Researcher: The target is antibiotic biosynthesis monooxygenase from Rhodobacterales: MFARITPFQLKPGTTDAAMAKADELKPKIMGLPGMQAFTVAADENGKGYTIAVGESRETSDGNMEQARAIWGEMAEFLAEMPTPEGYDRVRHWDN

The starting minibinder is: SEEEIREAREYFEAEFREVERSDDPEAPKELARSILDYLRRNGIEDPELSAHLFKLGELAFRKAQ

Co-folded model of the target and the binder:
């Protein structure tokens, strides 16, 4: 497993609209090669994280161009450029 | 159009190279902002251009850190 975690900051007052856009993007996000789980969380101030858990570093690196295109569709909501961070030690537990 | 897409790519690549040579700590931040502004106005017409510009913005912003 490999996790790509991206801290983000949204423009003031845009959190609900950004989350609705993320709902629209769900098929594209979950269609990325090797995607196993995806979480987006944000607070009322627009601070948040995405957590993408994929099969391997190789599949996660291989889909970065497609992932960046998806992030481009979020540009209207972004206050800052988000910078992804990669982690190769991962524990993901579901009920 | 293809011509507009090529011109935008060339413009932001040149700006990125100027930022790489610059010692101004604000230059990477200004480039990242201009890329987000461009994508806001134009961003989903060509997914490959959007991905490339987003990559340049990420690299520029990391340099500012």
């Amino acid at each position: 497993m490999f996790a790509r975690i991206t801290p983000f900051q949204l423009k003031p007052g845009t959190t609900d609209a950004a989350m609705a856009k993320a709902d629209e993007l769900k098929p594209k996000i979950m269609g990325l090669p090797g995607m196993q789980a995806f979480t987006v969380a944000a607070d009322e101030n627009g601070k948040g994280y995405t957590i993408a858990v994929g099969e391997s570093r190789e599949t996660s690196d291989g889909n970065m161009e497609q992932a960046r295109a998806i992030w481009g569709e979020m540009a209207e909501f972004l206050a800052e450029m988000p910078t992804p961070e990669g982690y190769d030690r991962v524990r993901h537990w579901d009920n | 159009s293809e011509e507009e897409i090529r011109e935008a790519r060339e413009y932001f690549e040149a700006e990125f190279r100027e930022v790489e040579r610059s010692d101004d700590p604000e230059a990477p931040k200004e480039l990242a902002r201009s890329i987000l502004d461009y994508l806001r106005r134009n961003g989903i017409e060509d997914p490959e251009l959007s991905a490339h510009l987003f990559k340049l913005g990420e690299l520029a912003f990391r340099k500012a850190q």

Modeller: Every structure and every effect on binding here is computed, and none is measured.

Researcher: Could p.Lys55Thr cost the binder some of its grip on the target?

Modeller: Yes, the predicted grip loosens. The binder's Lys55, in helix 3, lies against the target's Arg68. Threonine keeps that contact and adds a hydrogen bond, so the contacts don't explain the loss. The starting design stays.

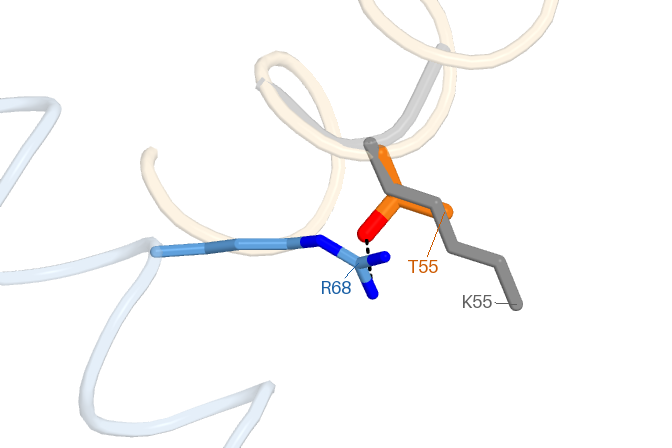
The p.Lys55Thr swap beside target Arg68, with the old side chain gray, the new one orange and the target blue. Dashes in these pictures mark polar contacts in a single prediction; the text counts only contacts that most of the models share.

Researcher: Would p.Gly57Leu be a gain or a loss for binding?

Modeller: A large predicted loss. The binder's Gly57, also in helix 3, just grazes target Met81, and the leucine mutant cannot be placed confidently on the target. There may be no room for a bulky side chain.

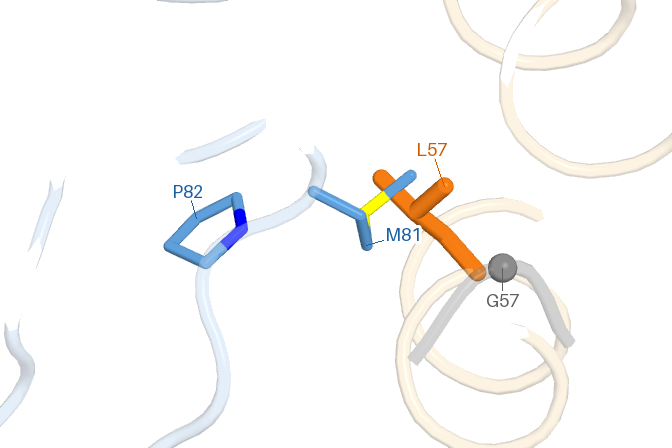
The p.Gly57Leu mutant laid onto the earlier pose, with target Met81 and Pro82.

Researcher: Would the p.Phe61Arg mutant be a stronger or a weaker candidate?

Modeller: Much stronger, the prediction suggests. In binder helix 3, Phe61 rests against target Met81. Arginine instead forms a salt bridge with the target's Glu80, hydrogen-bonds to its Met81 backbone and touches its Thr83. Binder Arg40 also gains contact with target Ala75. A long, positive side chain probably suits this loop's acid and backbone carbonyls. This becomes the best design so far, and the next swaps build on it.

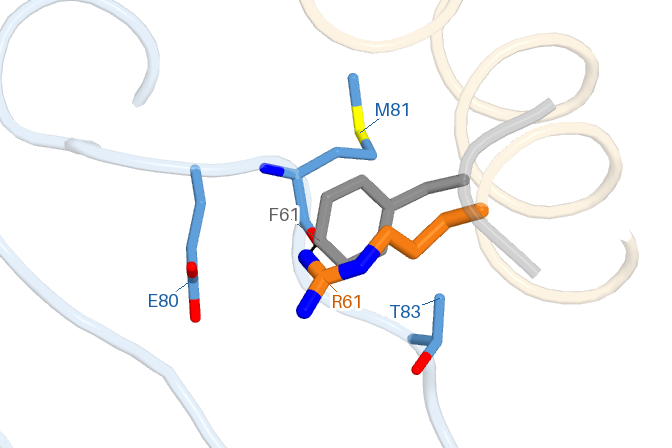
The p.Phe61Arg swap with target Glu80, Met81 and Thr83.

Researcher: Could p.Gly57Met/p.Arg62Leu loosen the binder's hold?

Modeller: Yes, the modelled hold loosens sharply. Binder Gly57 skims target Met81, while binder Arg62 meets target Thr83 and hydrogen-bonds to the Pro84 backbone. The mutant has no reliable bound arrangement. Methionine may crowd the loop, and a leucine side chain cannot make that bond, but their effects can't be separated.

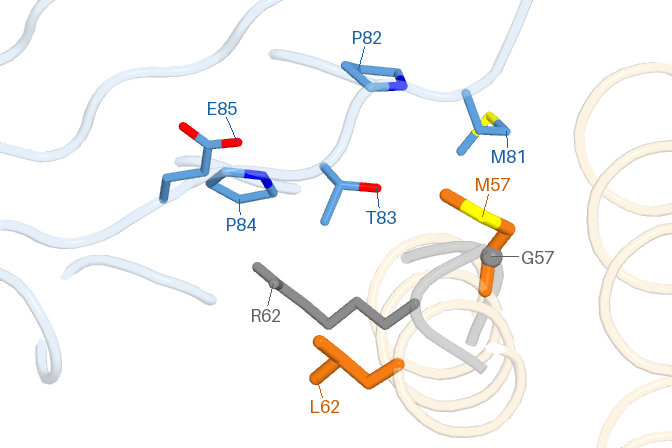
The p.Gly57Met/p.Arg62Leu swaps beside the target stretch from Met81 to Glu85.

Researcher: Is p.Phe54Trp/p.Glu58Tyr a gain or a loss?

Modeller: A large computed loss. At binder position 54 in helix 3, either ring touches the target's Arg68, Trp71, Gly72, Leu78, Met81 and Pro82. Binder Glu58 contacts target Pro84 and forms a salt bridge with Arg68, whereas tyrosine lies against target Thr83 and Pro84. The binder's Arg61 also loses target Thr83, and its Arg62 loses the backbone bond. The missing salt bridge is a plausible cause, though tryptophan may contribute.

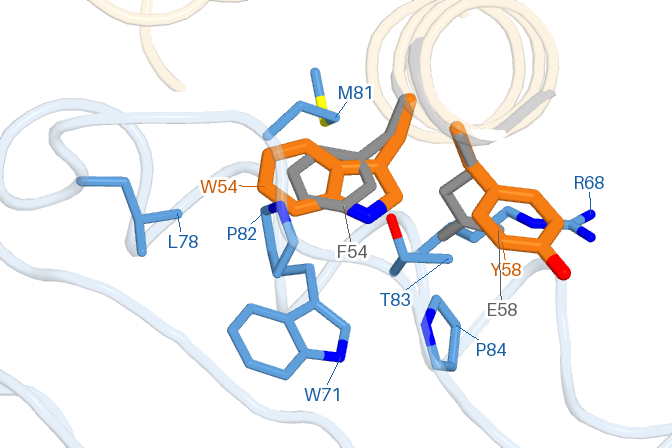
The p.Phe54Trp/p.Glu58Tyr swaps among target residues including Arg68, Trp71, Met81 and Pro84.

Researcher: Would p.Ala51Gly make a stronger or a weaker candidate?

Modeller: Far weaker, by prediction. The binder's Ala51, in helix 3, nestles against Glu65, Arg68 and Ala69 on a target helix. With glycine, no convincing complex emerges. Removing the methyl group may both leave a gap and destabilize the binder's helix.

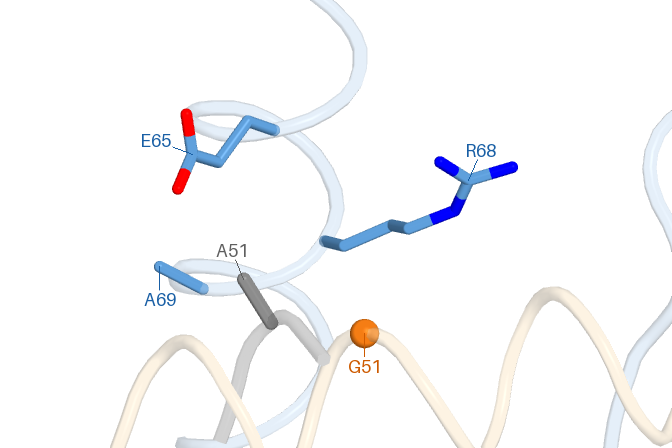
The p.Ala51Gly mutant overlaid on the earlier pose, with target Glu65, Arg68 and Ala69.

Researcher: Could p.Arg62Lys cost the binder some grip?

Modeller: No, the predicted grip stays about as before. Lysine keeps the contact with target Thr83 but drops arginine's hydrogen bond to the Pro84 backbone. That bond therefore seems dispensable, at least while a long, positive side chain remains. The best design so far keeps Arg62.

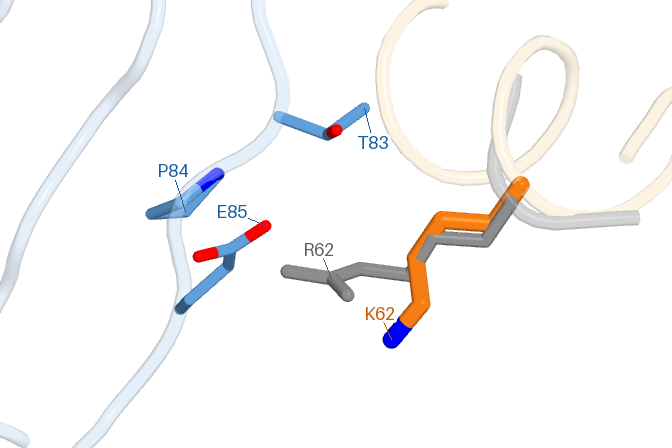
The p.Arg62Lys swap with target Thr83, Pro84 and Glu85.

Researcher: Would binding gain or lose from p.Ala51Trp/p.Gly57Tyr?

Modeller: It is predicted to lose heavily. Large rings replace two tiny binder residues, one facing target Glu65, Arg68 and Ala69, the other next to target Met81. The mutant's position on the target becomes uncertain. Crowding at either site could hold helix 3 away from the surface.

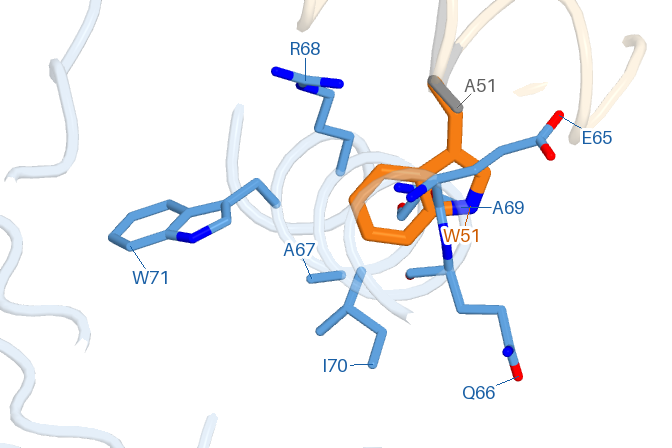
The p.Ala51Trp swap laid onto the earlier pose, beside the target stretch from Glu65 to Trp71.

Researcher: Is the p.Ile35Lys/p.Arg40His mutant a stronger or a weaker candidate?

Modeller: Much weaker, as modelled. Both positions are in binder helix 2. Ile35 lightly brushes target Met81, while Arg40 touches target Ala75, hydrogen-bonds to the Leu78 backbone and sits near the target's like-charged Lys11. No dependable placement is found for the mutant. A charge beside the nonpolar Met81 may be costly, but neither swap is isolated.

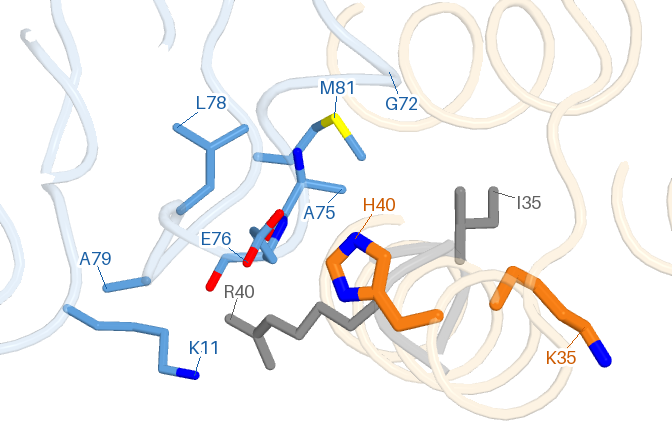
The p.Ile35Lys/p.Arg40His mutant overlaid on the earlier pose, with target residues including Lys11, Ala75, Leu78 and Met81.

Researcher: Could p.Ala51Ile weaken the hold on the target?

Modeller: Yes, the computed hold weakens. Isoleucine reaches the same target residues as alanine, Glu65, Arg68 and Ala69, but binder Arg40 loses contact with target Ala75. The branched side chain perhaps fits only by shifting the binder.

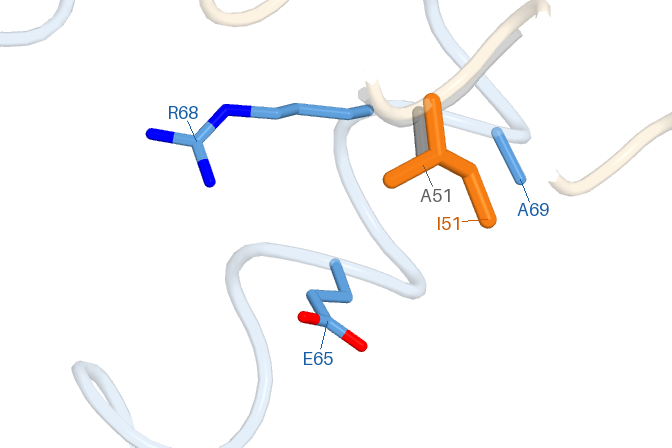
The p.Ala51Ile swap against target Glu65, Arg68 and Ala69.

Researcher: Would p.Arg40Ser/p.Gly57Leu be a gain or a loss?

Modeller: A large loss is expected. Serine is probably too short for binder Arg40's bond to the target's Leu78 backbone, and leucine again adds bulk beside target Met81. The complex is too uncertain to give new contacts. Since p.Gly57Leu alone does similar damage to the starting design, it could account for this result.

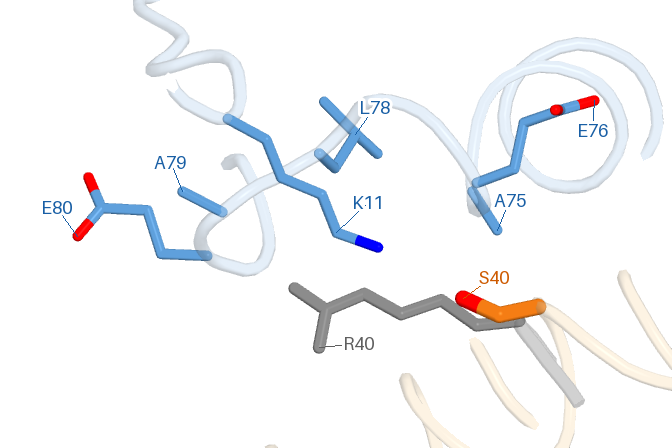
The p.Arg40Ser swap with target residues including Lys11, Ala75, Glu76 and Leu78.

Researcher: Would the p.Ala51Asp mutant bind more strongly or more weakly?

Modeller: Far more weakly, the prediction says. Alanine's fit against target Glu65, Arg68 and Ala69 gives way to no trustworthy arrangement. Although Arg68 offers a positive partner, aspartate may be repelled by Glu65 or be costly to bury. Glycine, isoleucine and aspartate all fare worse than alanine here.

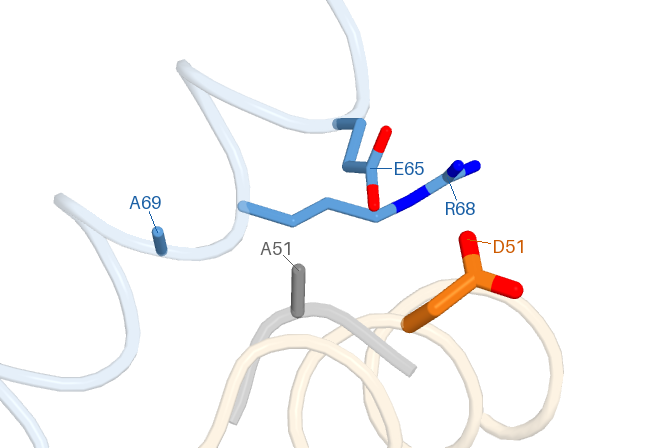
The p.Ala51Asp mutant laid onto the earlier pose, with target Glu65, Arg68 and Ala69.

Researcher: Could p.Ile44Gly cost the binder some of its grip?

Modeller: No, the predicted grip tightens. Ile44, in binder helix 2, touches target Glu73 in the starting design but has no consistent partner in the best design so far. Glycine only grazes Glu73, while binder Arg40 picks up contact with target Glu76. Less bulk or a freer backbone may help this region settle. The swap is carried forward with Arg61.

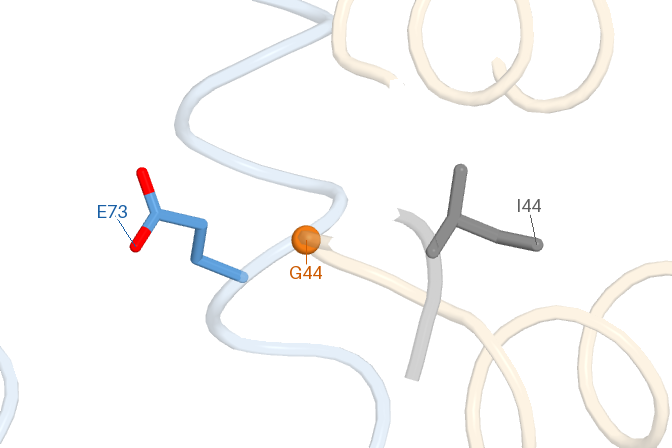
The p.Ile44Gly swap near target Glu73.

Researcher: Is p.Leu39Phe a gain or a loss for binding?

Modeller: A modelled loss. Leu39, in binder helix 2, only just reaches target Ala75. Phenylalanine makes fuller contact there, but binder Arg40 loses target Glu76, and binder Ala51 loses target Arg68. The ring may act as a wedge, improving its own contact at the expense of others.

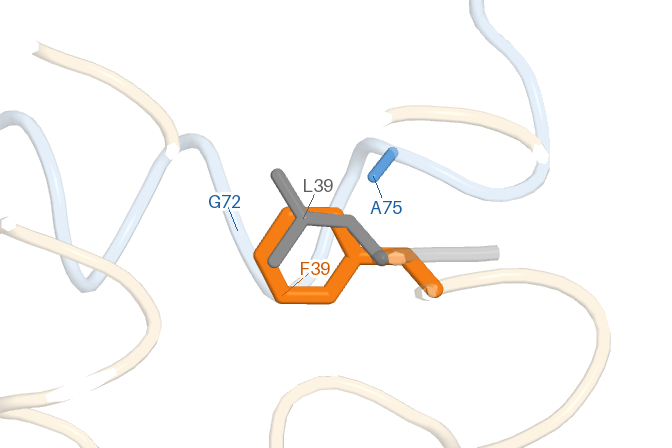
The p.Leu39Phe swap with target Gly72 and Ala75.

Researcher: Would p.Glu58Trp give a stronger or a weaker candidate?

Modeller: A much weaker one, by prediction. Tryptophan keeps glutamate's target neighbours, Arg68 and Pro84, and adds Met64 and Thr83. However, the salt bridge to Arg68 disappears, as does binder Arg62's backbone bond. As the tyrosine-containing mutant also suggests, charge pairing seems to matter more here than covering extra surface.

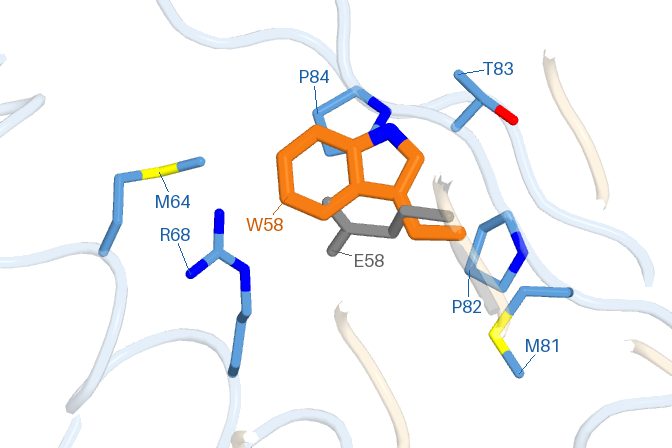
The p.Glu58Trp swap among target residues including Met64, Arg68, Thr83 and Pro84.

Researcher: Could p.Leu39Phe/p.Glu58Asp loosen the grip?

Modeller: Yes, the computed grip loosens greatly. Binder Leu39 sits at the edge of target Ala75 and binder Glu58 pairs with target Arg68, but the mutant cannot be positioned with confidence. The phenylalanine alone causes a milder loss, so aspartate probably adds harm. It keeps the charge but may be too short for the salt bridge.

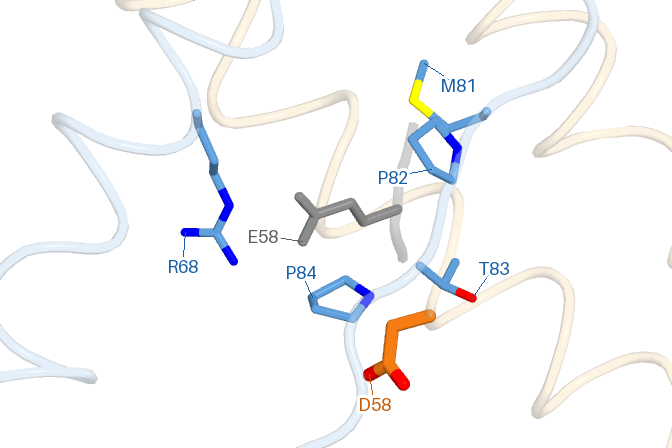
The p.Glu58Asp swap overlaid on the earlier pose, with target Arg68 and the stretch from Met81 to Pro84.

Researcher: Would p.Arg40Gly/p.Glu45Ala be a gain or a loss?

Modeller: A predicted gain. Binder Arg40 touches target Ala75 and Glu76 and bonds to the Leu78 backbone, but lies near the target's positive Lys11. Glycine keeps only faint contact with Ala75 and Glu76. Binder position 45, also in helix 2, has no lasting target contact before or after. Relief of repulsion may outweigh the lost bond, though neither swap can be credited alone. Both are kept.

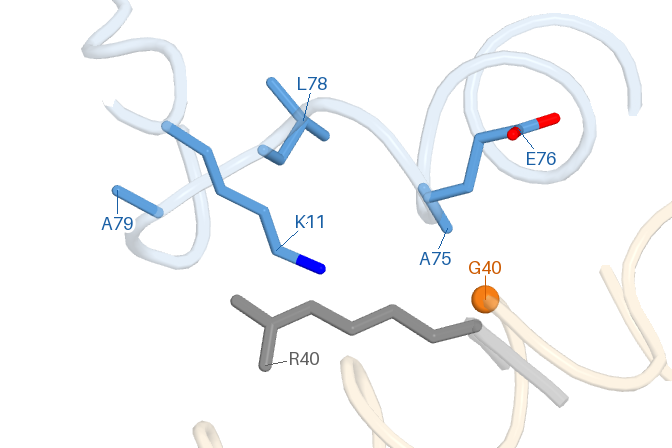
The p.Arg40Gly swap with target Lys11, Ala75, Glu76, Leu78 and Ala79.

Researcher: Which design comes out best overall?

Modeller: The one carrying p.Arg40Gly/p.Ile44Gly/p.Glu45Ala/p.Phe61Arg. It ranks far above the start in predicted binding, and its interface is modelled with confidence.

Its sequence is: SEEEIREAREYFEAEFREVERSDDPEAPKELARSILDYLGRNGGADPELSAHLFKLGELARRKAQ

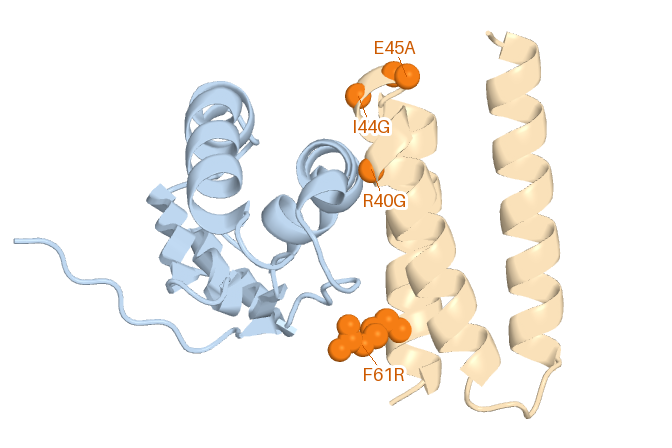
The whole final complex, with the target pale blue, the binder pale orange and the side chains that differ from the start as orange spheres.

Researcher: What does this target want from a binder?

Modeller: The predictions favor a nonpolar centre flanked by matched charges. In the centre, binder Leu36 and Phe54 both meet target Leu78 and Met81, and binder Ile35 also touches Met81. Their importance is inferred from contacts, since none is swapped alone. On the flanks, the predictions favor arginine at binder position 61, for target Glu80 and the Met81 backbone, and glutamate at 58, for target Arg68. Binder position 62 accepts arginine or lysine, and lysine does better than threonine at 55.

Where helix 3 runs close to the target, small residues are preferred: alanine at 51 and glycine at 57. In helix 2, the predictions favor leucine over phenylalanine at 39, glycine at 44, and glycine at 40 together with alanine at 45. They argue against bulk at 57, against shrinking, enlarging or adding an acid at 51, and against trading the salt bridge at 58 for a ring that simply touches more of the target.